# Substitutions in a nanobody designed against 5-formyltetrahydrofolate cyclo-ligase

Target, 5-formyltetrahydrofolate cyclo-ligase from Bacteroidales (possibly a single domain): MNKSELRKKIRILKHSVSLEQKKTESNKVFSIIESIPQFCRATNVLLYHSLPDEVITHEFIQKWHLKKNIFLPYVDNDYLQVRKYISGELKTGKFGIEEPTGPEINNLSNIDLVIVPGMAFDMKGNRLGRGKGYYDKLLRKMRCYKIGVCYNFQLLENIPVEEHDFPMDMVISPMNIIMCHD

Starting nanobody: QVQLVESGGGSVQAGGSLRLSCAASGKISDLNFIGWFRQAPGKEREGVAALLLRIDFIYYADSVKGRFTVSLDNAKNTVYLQMNSLKPEDTALYYCAANPRGRRVIVLGDSMQYWGQGTQVTVSA

The predicted pose of the binder on its target:
């Protein structure tokens, strides 16, 4: 199965998941994240503002943005740019990830931990994105600990790997913790 | 080959405590994962608590956080599960389970390679 076929399969499976199930499963994922030393020790966390079909981050951002420095990506042309999350972005009830307002960060060496969404992950930490290469370009600039997060059906034994070697260090789904290195 | 033997199960009233032991025949340092699972009558087996030995990380299920504690005695090659403030819903057959060192994958489910025989815990109201 090639990348395009796998993305189509995953999109179909994502459609079958209710909002209530997404909330419950996302809470399990972030309960694990809150307990691991990589998060507990981290000061500067690059997170994402979840789309409707991703593991939900919105409550986690609200819970932690005053206790840690949370950074969010946004798309600028062909690249992800990174800005600090500032609490005023939720005035309308919309989450601020769509337009983070804090200073743009060009030097990503101070990020302690990145939490990354994907269409699929495998047991070696390989990641399948939406096909635009945004995270592949961003992660190339980073040397911090990388945690992929997904629903259980997005965790596969193997996925096609063609053009990048930036595997996750850990993958977390509601029922799985995958340690991707020796 | 690793053999796992559980002990310490029994009956206790709600609010009480029990300590389970899991003795391993091989070095625990040769495992990626060792943990506790439980199965109540008519329910699926669920993970309770686990040691991810490569990173000194201890996982606890939400239902037992703050009440259960996992510890390791390397000299005795034994993992303990201290269970405090027990509730009737903690009644189950408790298993020790483990995966060998080698592959970097840890899966919290029925994919464990080594399983003990189980020890019964019964919590009466």
């Amino acid at each position: 199965m090639n990348k395009s076929e796998l993305r189509k399969k995953i999109r179909i499976l994502k459609h079958s998941v209710s909002l209530e199930q997404k909330k419950t499963e996302s809470n399990k994922v972030f309960s694990i994240i809150e307990s691991i030393p990589q998060f507990c020790r981290a000061t500067n966390v690059l997170l994402y503002h979840s789309l409707p079909d991703e593991v939900i981050t919105h409550e986690f951002i609200q819970k932690w943005h005053l206790k840690k420095n949370i950074f969010l990506p946004y798309v600028d042309n062909d690249y992800l740019q990174v800005r600090k999350y500032i609490s005023g972005e939720l005035k309308t009830g919309k989450f601020g990830i769509e337009e983070p307002t804090g200073p743009e960060i060009n030097n990503l060496s101070n990020i302690d931990l990145v939490i990354v969404p994907g269409m699929a992950f495998d047991m070696k930490g390989n990641r399948l994105g939406r096909g635009k290469g945004y995270y592949d370009k961003l992660l190339r600039k980073m040397r911090c600990y990388k945690i992929g997060v997904c629903y259980n059906f997005q965790l596969l034994e193997n996925i096609p790997v063609e053009e990048h070697d930036f595997p996750m260090d850990m993958v977390i789904s509601p029922m799985n913790i995958i340690m991707c290195h020796d | 080959q690793v053999q796992l033997v559980e002990s310490g199960g029994g009956s206790v009233q709600a609010g009480g405590s029990l300590r389970l032991s899991c003795a391993a025949s091989g070095k625990i340092s040769d495992l990626n994962f060792i943990g506790w699972f439980r199965q109540a009558p008519g329910k699926e087996r669920e993970g309770v608590a686990a040691l991810l030995l490569r990173i000194d990380f201890i996982y606890y299920a939400d239902s037992v956080k703050g009440r259960f504690t996992v510890s390791l005695d390397n000299a005795k090659n034994t993992v303990y599960l201290q269970m405090n403030s027990l509730k009737p819903e903690d009644t189950a057959l408790y298993y020790c389970a483990a995966n060998p060192r080698g592959r970097r994958v840890i899966v919290l489910g029925d994919s464990m390679q080594y399983w003990g025989q189980g020890t019964q815990v019964t919590v009466s109201a």

Residues are numbered sequentially along each chain, without an antibody numbering scheme. All structures and binding outcomes are predictions from computer models, and none has been measured.

The site on the target combines a helical stretch around I32 to P37 with a largely hydrophobic strand, N176 to M179, its flanking loop residues and nearby M170. The binder's CDR2 reaches both regions, while CDR3 lies along the strand. Every substitution below is in the binder, and every residue it contacts belongs to the target.

Trial 1. In F57->A/V107->S, the original phenylalanine rests against S35, I36 and P37, and the valine grazes N176, I177 and I178. The pair is expected to strengthen the complex greatly and is carried forward. A57 still meets S35 and I36, and S107 lightly touches M175 and N176. Binder I55 gains M170 and I177, and binder L108 gains M175, while binder R54 loses D182. Smaller side chains may let both loops settle closer, though neither substitution can be credited alone.

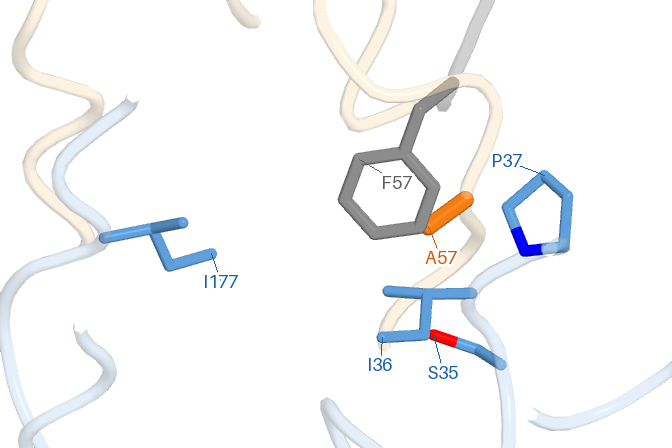
F57->A beside target S35, I36, P37 and I177, with the old side chain gray, the new one orange and target residues blue. Dashes in these pictures mark polar contacts in a single prediction; some don't hold up in repeat predictions, and the text doesn't count them.

Trial 2. D56->Y/V105->N/I106->L/G109->D alters residues that contact P37, I178, the I177 backbone and, faintly, M175, respectively. The predicted effect on affinity is strongly detrimental, and the variant is discarded. The model cannot place it reliably on the target. Putting a polar asparagine against hydrophobic I178 is one possible cost among several.

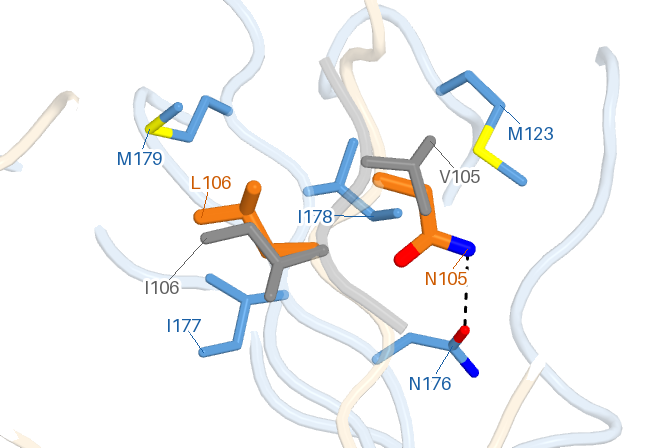
V105->N and I106->L with target M123 and N176 to M179.

Trial 3. I55->T/S107->D replaces an isoleucine nestled against M170, I177 and M179, and a serine at the edge of M175 and N176. We would expect binding to be much weaker than that of the best design so far, which is retained. No dependable binding arrangement emerges. A hydroxyl in the hydrophobic patch or a charge beside the strand could each be costly to shield from water.

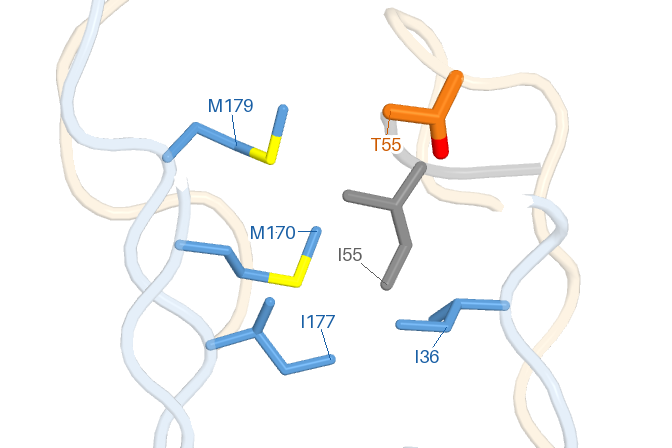
I55->T with target I36, M170, I177 and M179.

Trial 4. In R104->V/V105->T, the arginine pairs backbone to backbone with M179, hydrogen-bonds to the C180 backbone and forms a salt bridge with D182. The valine lies against I178. The variant looks like a far worse binder in the model and is dropped. Its position on the target is uncertain. Valine cannot make the salt bridge, and threonine adds polarity beside I178, so both may contribute.

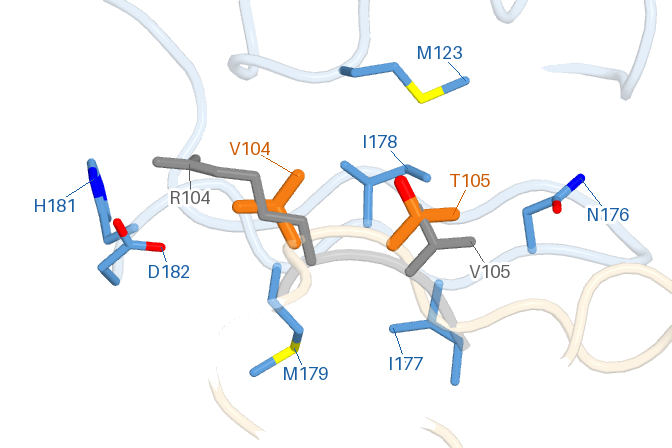
R104->V and V105->T with target M123, N176 to M179, H181 and D182.

Trial 5. Consider A57->T, where the alanine sits against S35 and I36. Relative to the best design so far, predicted affinity is lowered, so alanine stays. T57 hydrogen-bonds to the S35 backbone and still touches I36, and binder Y59 gains contact with I32. These added contacts do not explain the loss, but a branched, polar side chain may fit this spot less well than a methyl group.

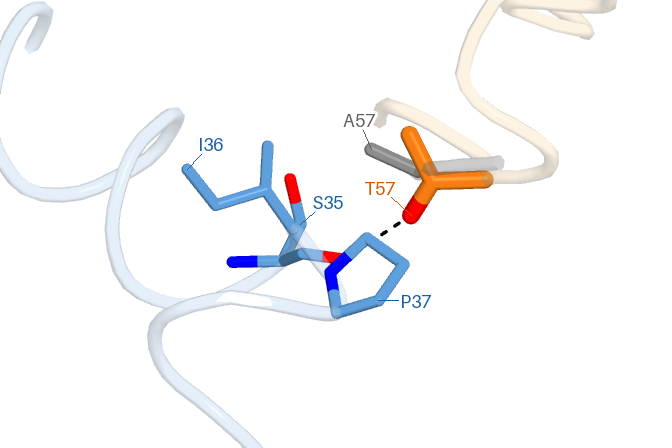
A57->T beside target S35, I36 and P37.

Trial 6. I58->L changes a residue whose backbone hydrogen-bonds to S35. The model has this variant binding the target better, and it becomes the best design so far. L58 keeps the hydrogen bond, and new contacts appear elsewhere: binder R54 and I106 meet M179, and binder V105 meets N176. The benefit is probably indirect, with the shifted side-chain branch adjusting how the loops sit.

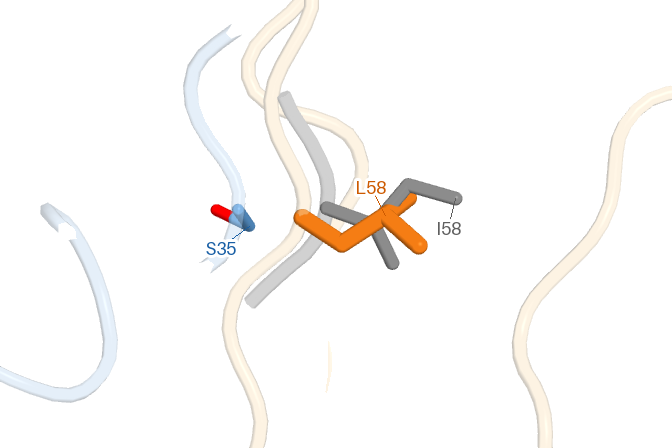
I58->L beside target S35.

Trial 7. L31->F enlarges a CDR1 residue that has no persistent contact with the target. It is expected to leave the complex about as stable as before and is not adopted. F31 also stays clear of the target, which probably accounts for the neutral result, although binder I106 loses its contact with M179.

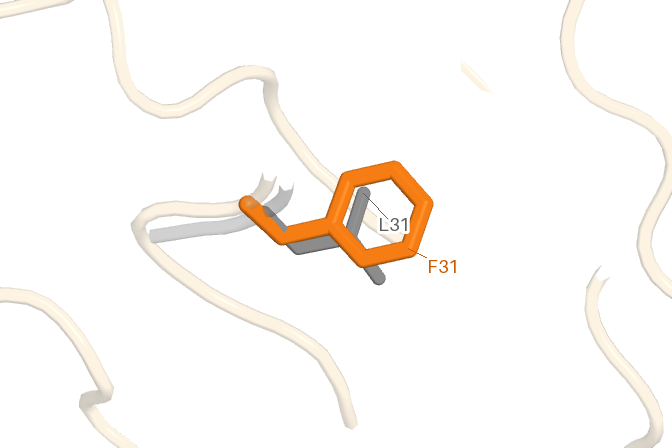
L31->F, with no target residue near enough to be drawn.

Trial 8. In D56->Y/R104->V/I106->V/G109->W, D56 touches P37 and G109 skims M175. R104 bonds to the M179 and C180 backbones, while I106 pairs with the I177 backbone and leans on I177 and M179. The computed effect on affinity is severely detrimental, and the set is rejected. No convincing complex is found. Trimming the strand-binding side chains while adding large aromatic rings nearby may spoil the fit, but the causes cannot be separated.

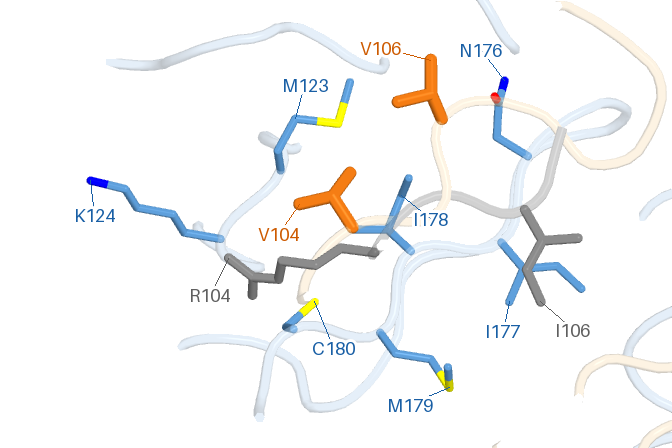
R104->V and I106->V with target M123, K124 and N176 to C180.

Trial 9. L52->Y/I55->P/R103->S/L108->F changes two marginal residues, L52 near I32 and I177, and R103 near M179. It also replaces I55 on the hydrophobic patch and L108, which rests on I32 and M175 and pairs with the M175 backbone. We would expect far weaker binding than that of the best design so far, so none is kept. The model settles on no reliable placement. Proline may distort CDR2, and the rings may crowd I32.

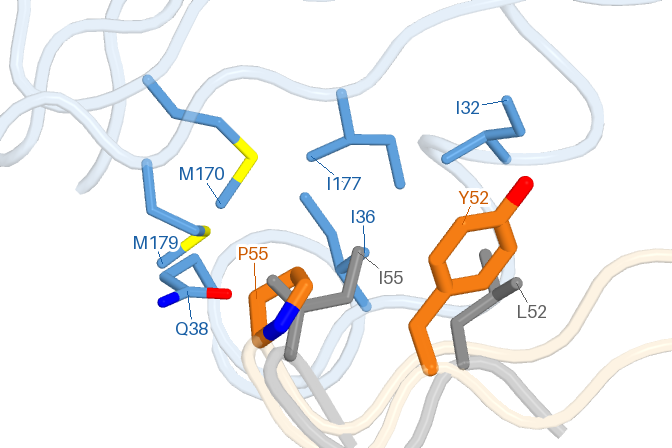
I55->P and L52->Y with target I32, I36, Q38, M170, I177 and M179.

Trial 10. In I55->V/R103->S/M112->Q/Q113->D, I55 contacts M170, I177 and M179, R103 brushes M179, and the other two have no lasting target contact. The variant looks like a better binder in the model, and all four substitutions are carried forward. V55 keeps M170 and M179 but loses I177, S103 still brushes M179, and Q112 and D113 remain off the interface. The contacts do not explain the gain. Valine does preserve a hydrophobic, branched side chain without the hydroxyl of threonine or the backbone constraint of proline.

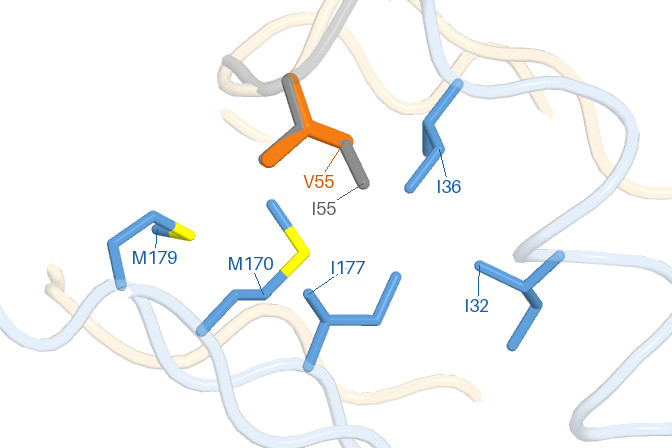
I55->V with target I32, I36, M170, I177 and M179.

Trial 11. Consider R54->Y/I106->V, where both original side chains lie against M179 and I106 also engages the side chain and backbone of I177. Predicted affinity is sharply lowered, and the best design so far stands. Y54 still touches M179. V106 keeps M179 and the backbone bond but no longer packs against I177, and binder R104 loses its hydrogen bond to the M179 backbone. CDR3 may be seated less firmly, though the tyrosine could share the blame.

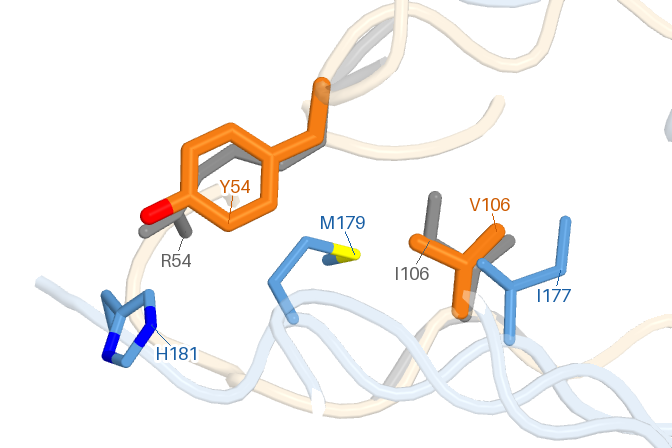
I106->V and R54->Y with target I177, M179 and H181.

Trial 12. F33->S/N99->R changes a CDR1 residue and a CDR3 residue, neither in regular contact with the target. The variant is predicted to bind better, and both substitutions are kept. The new residues also stay off the target, so contacts offer no explanation. An effect on loop shape within the nanobody is possible.

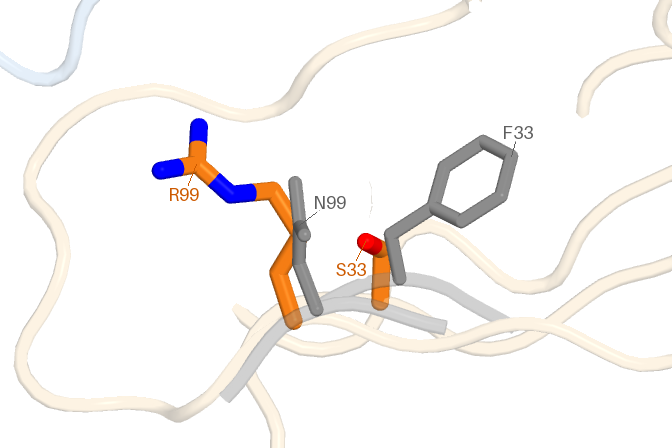
F33->S and N99->R, with no target residue close enough to appear.

Trial 13. In N32->Y/I106->V, the binder's N32 just reaches M179, and I106 spans I177 and M179 while bonding to the I177 backbone. The pair is expected to weaken the complex greatly and is discarded. Y32 makes no stable contact, and binder V55 gains I177. V106 keeps I177 and the backbone bond but loses M179. Together with trial 11, this suggests that valine is too short to cover both residues, although it is never tested alone.

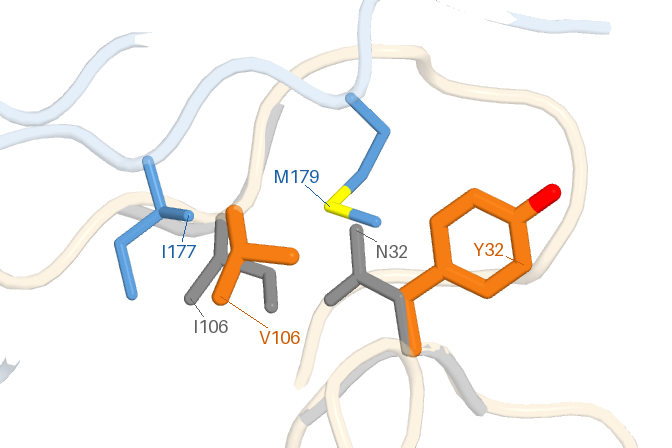
I106->V and N32->Y with target I177 and M179.

Trial 14. R54->G/G102->E removes a side chain that lies on M179 and adds one at a position away from the target. No appreciable effect on affinity is expected, and neither is adopted. G54 only grazes M179 and E102 makes no steady contact, while binder N32 gains M179 and binder V55 gains I177. The R54 side chain appears dispensable, perhaps because these other contacts compensate.

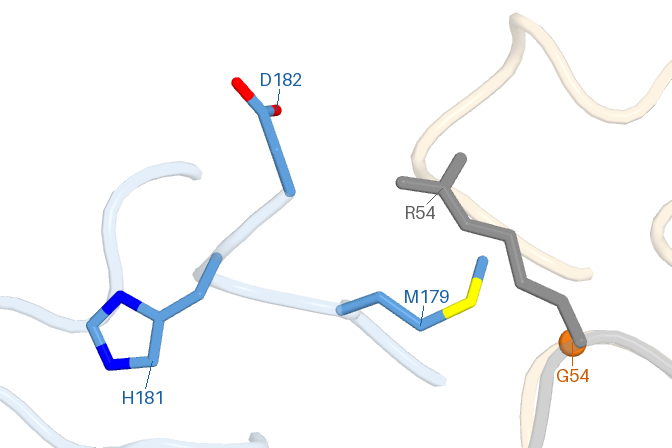
R54->G with target M179, H181 and D182.

Trial 15. R54->Q/D56->P/L58->Y/S107->G alters residues that contact M179, P37, S35 and the M175 to N176 segment, respectively. We would expect binding to be far weaker than that of the best design so far, which is unchanged. The model gives no trustworthy complex. Since losing R54 is tolerated in trial 14, likelier causes are the tyrosine's bulk or the effects of proline and glycine on the loop backbones.

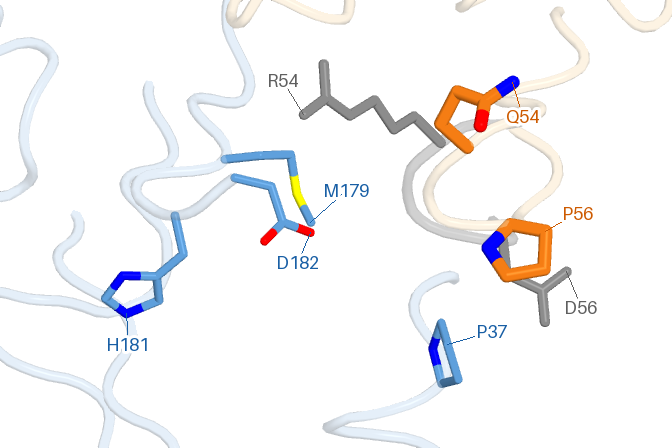
R54->Q and D56->P with target P37, M179, H181 and D182.

Trial 16. S107->Y replaces the serine that lightly touches M175 and N176. The variant looks like a worse binder in the model, so serine stays. Y107 lies against M175, but neighboring binder L108 loses its contact with target I32. The ring may gain its own contact at the cost of displacing CDR3.

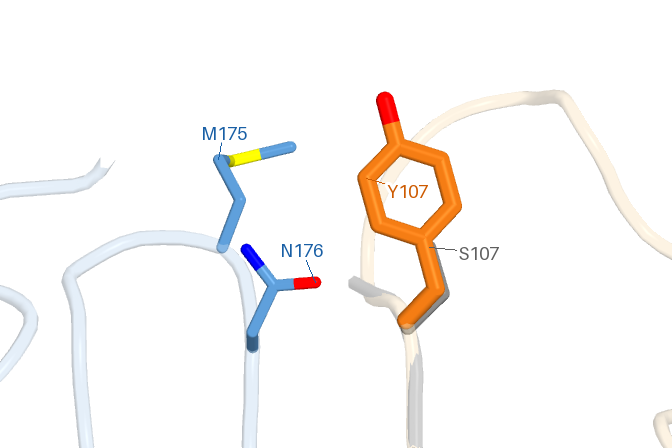
S107->Y beside target M175 and N176.

The best design overall comes from trial 12 and carries F33->S/I55->V/F57->A/I58->L/N99->R/R103->S/V107->S/M112->Q/Q113->D. Its interface is modeled with confidence, and it is predicted to bind far better than the starting nanobody.

Final sequence: QVQLVESGGGSVQAGGSLRLSCAASGKISDLNSIGWFRQAPGKEREGVAALLLRVDALYYADSVKGRFTVSLDNAKNTVYLQMNSLKPEDTALYYCAARPRGSRVISLGDSQDYWGQGTQVTVSA

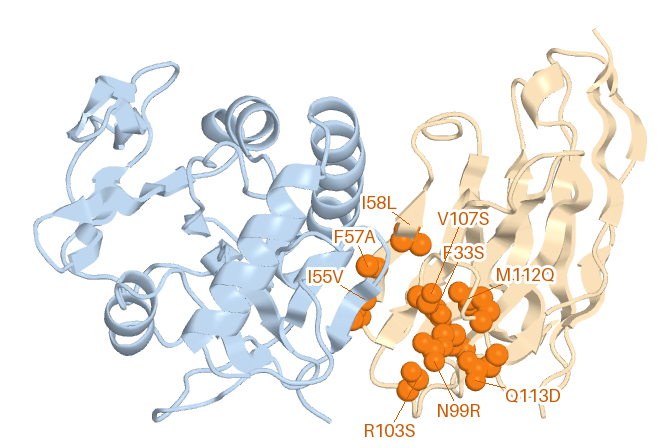
The whole final complex, with the target pale blue, the binder pale orange and side chains that differ from the start as orange spheres.

The predictions favor a CDR3 that pairs with the target strand through the backbones of binder R104, I106 and L108, which bond to target M179, I177 and M175, respectively. They favor arginine at 104, within reach of target C180 and D182, and aliphatic side chains beside it: V105 on target N176 and I178, I106 across target I177 and M179, and L108 on target I32 and M175. Serine suits position 107 better than tyrosine.

In CDR2, the models favor valine or isoleucine at 55 against target M170 and M179, alanine at 57 against target S35 and I36, and leucine at 58, whose backbone bonds to target S35. Binder D56 on target P37 and a hydrogen bond from framework K65 to target S31 complete this side, while binder positions 31 and 54 appear more permissive.

The predictions argue against threonine at 57 and a large ring at 107, even though each makes new contacts. Less certainly, because these changes come only in combinations, they disfavor shortening I106, replacing R104, polar residues at 55 or 105, and proline at 55 or 56.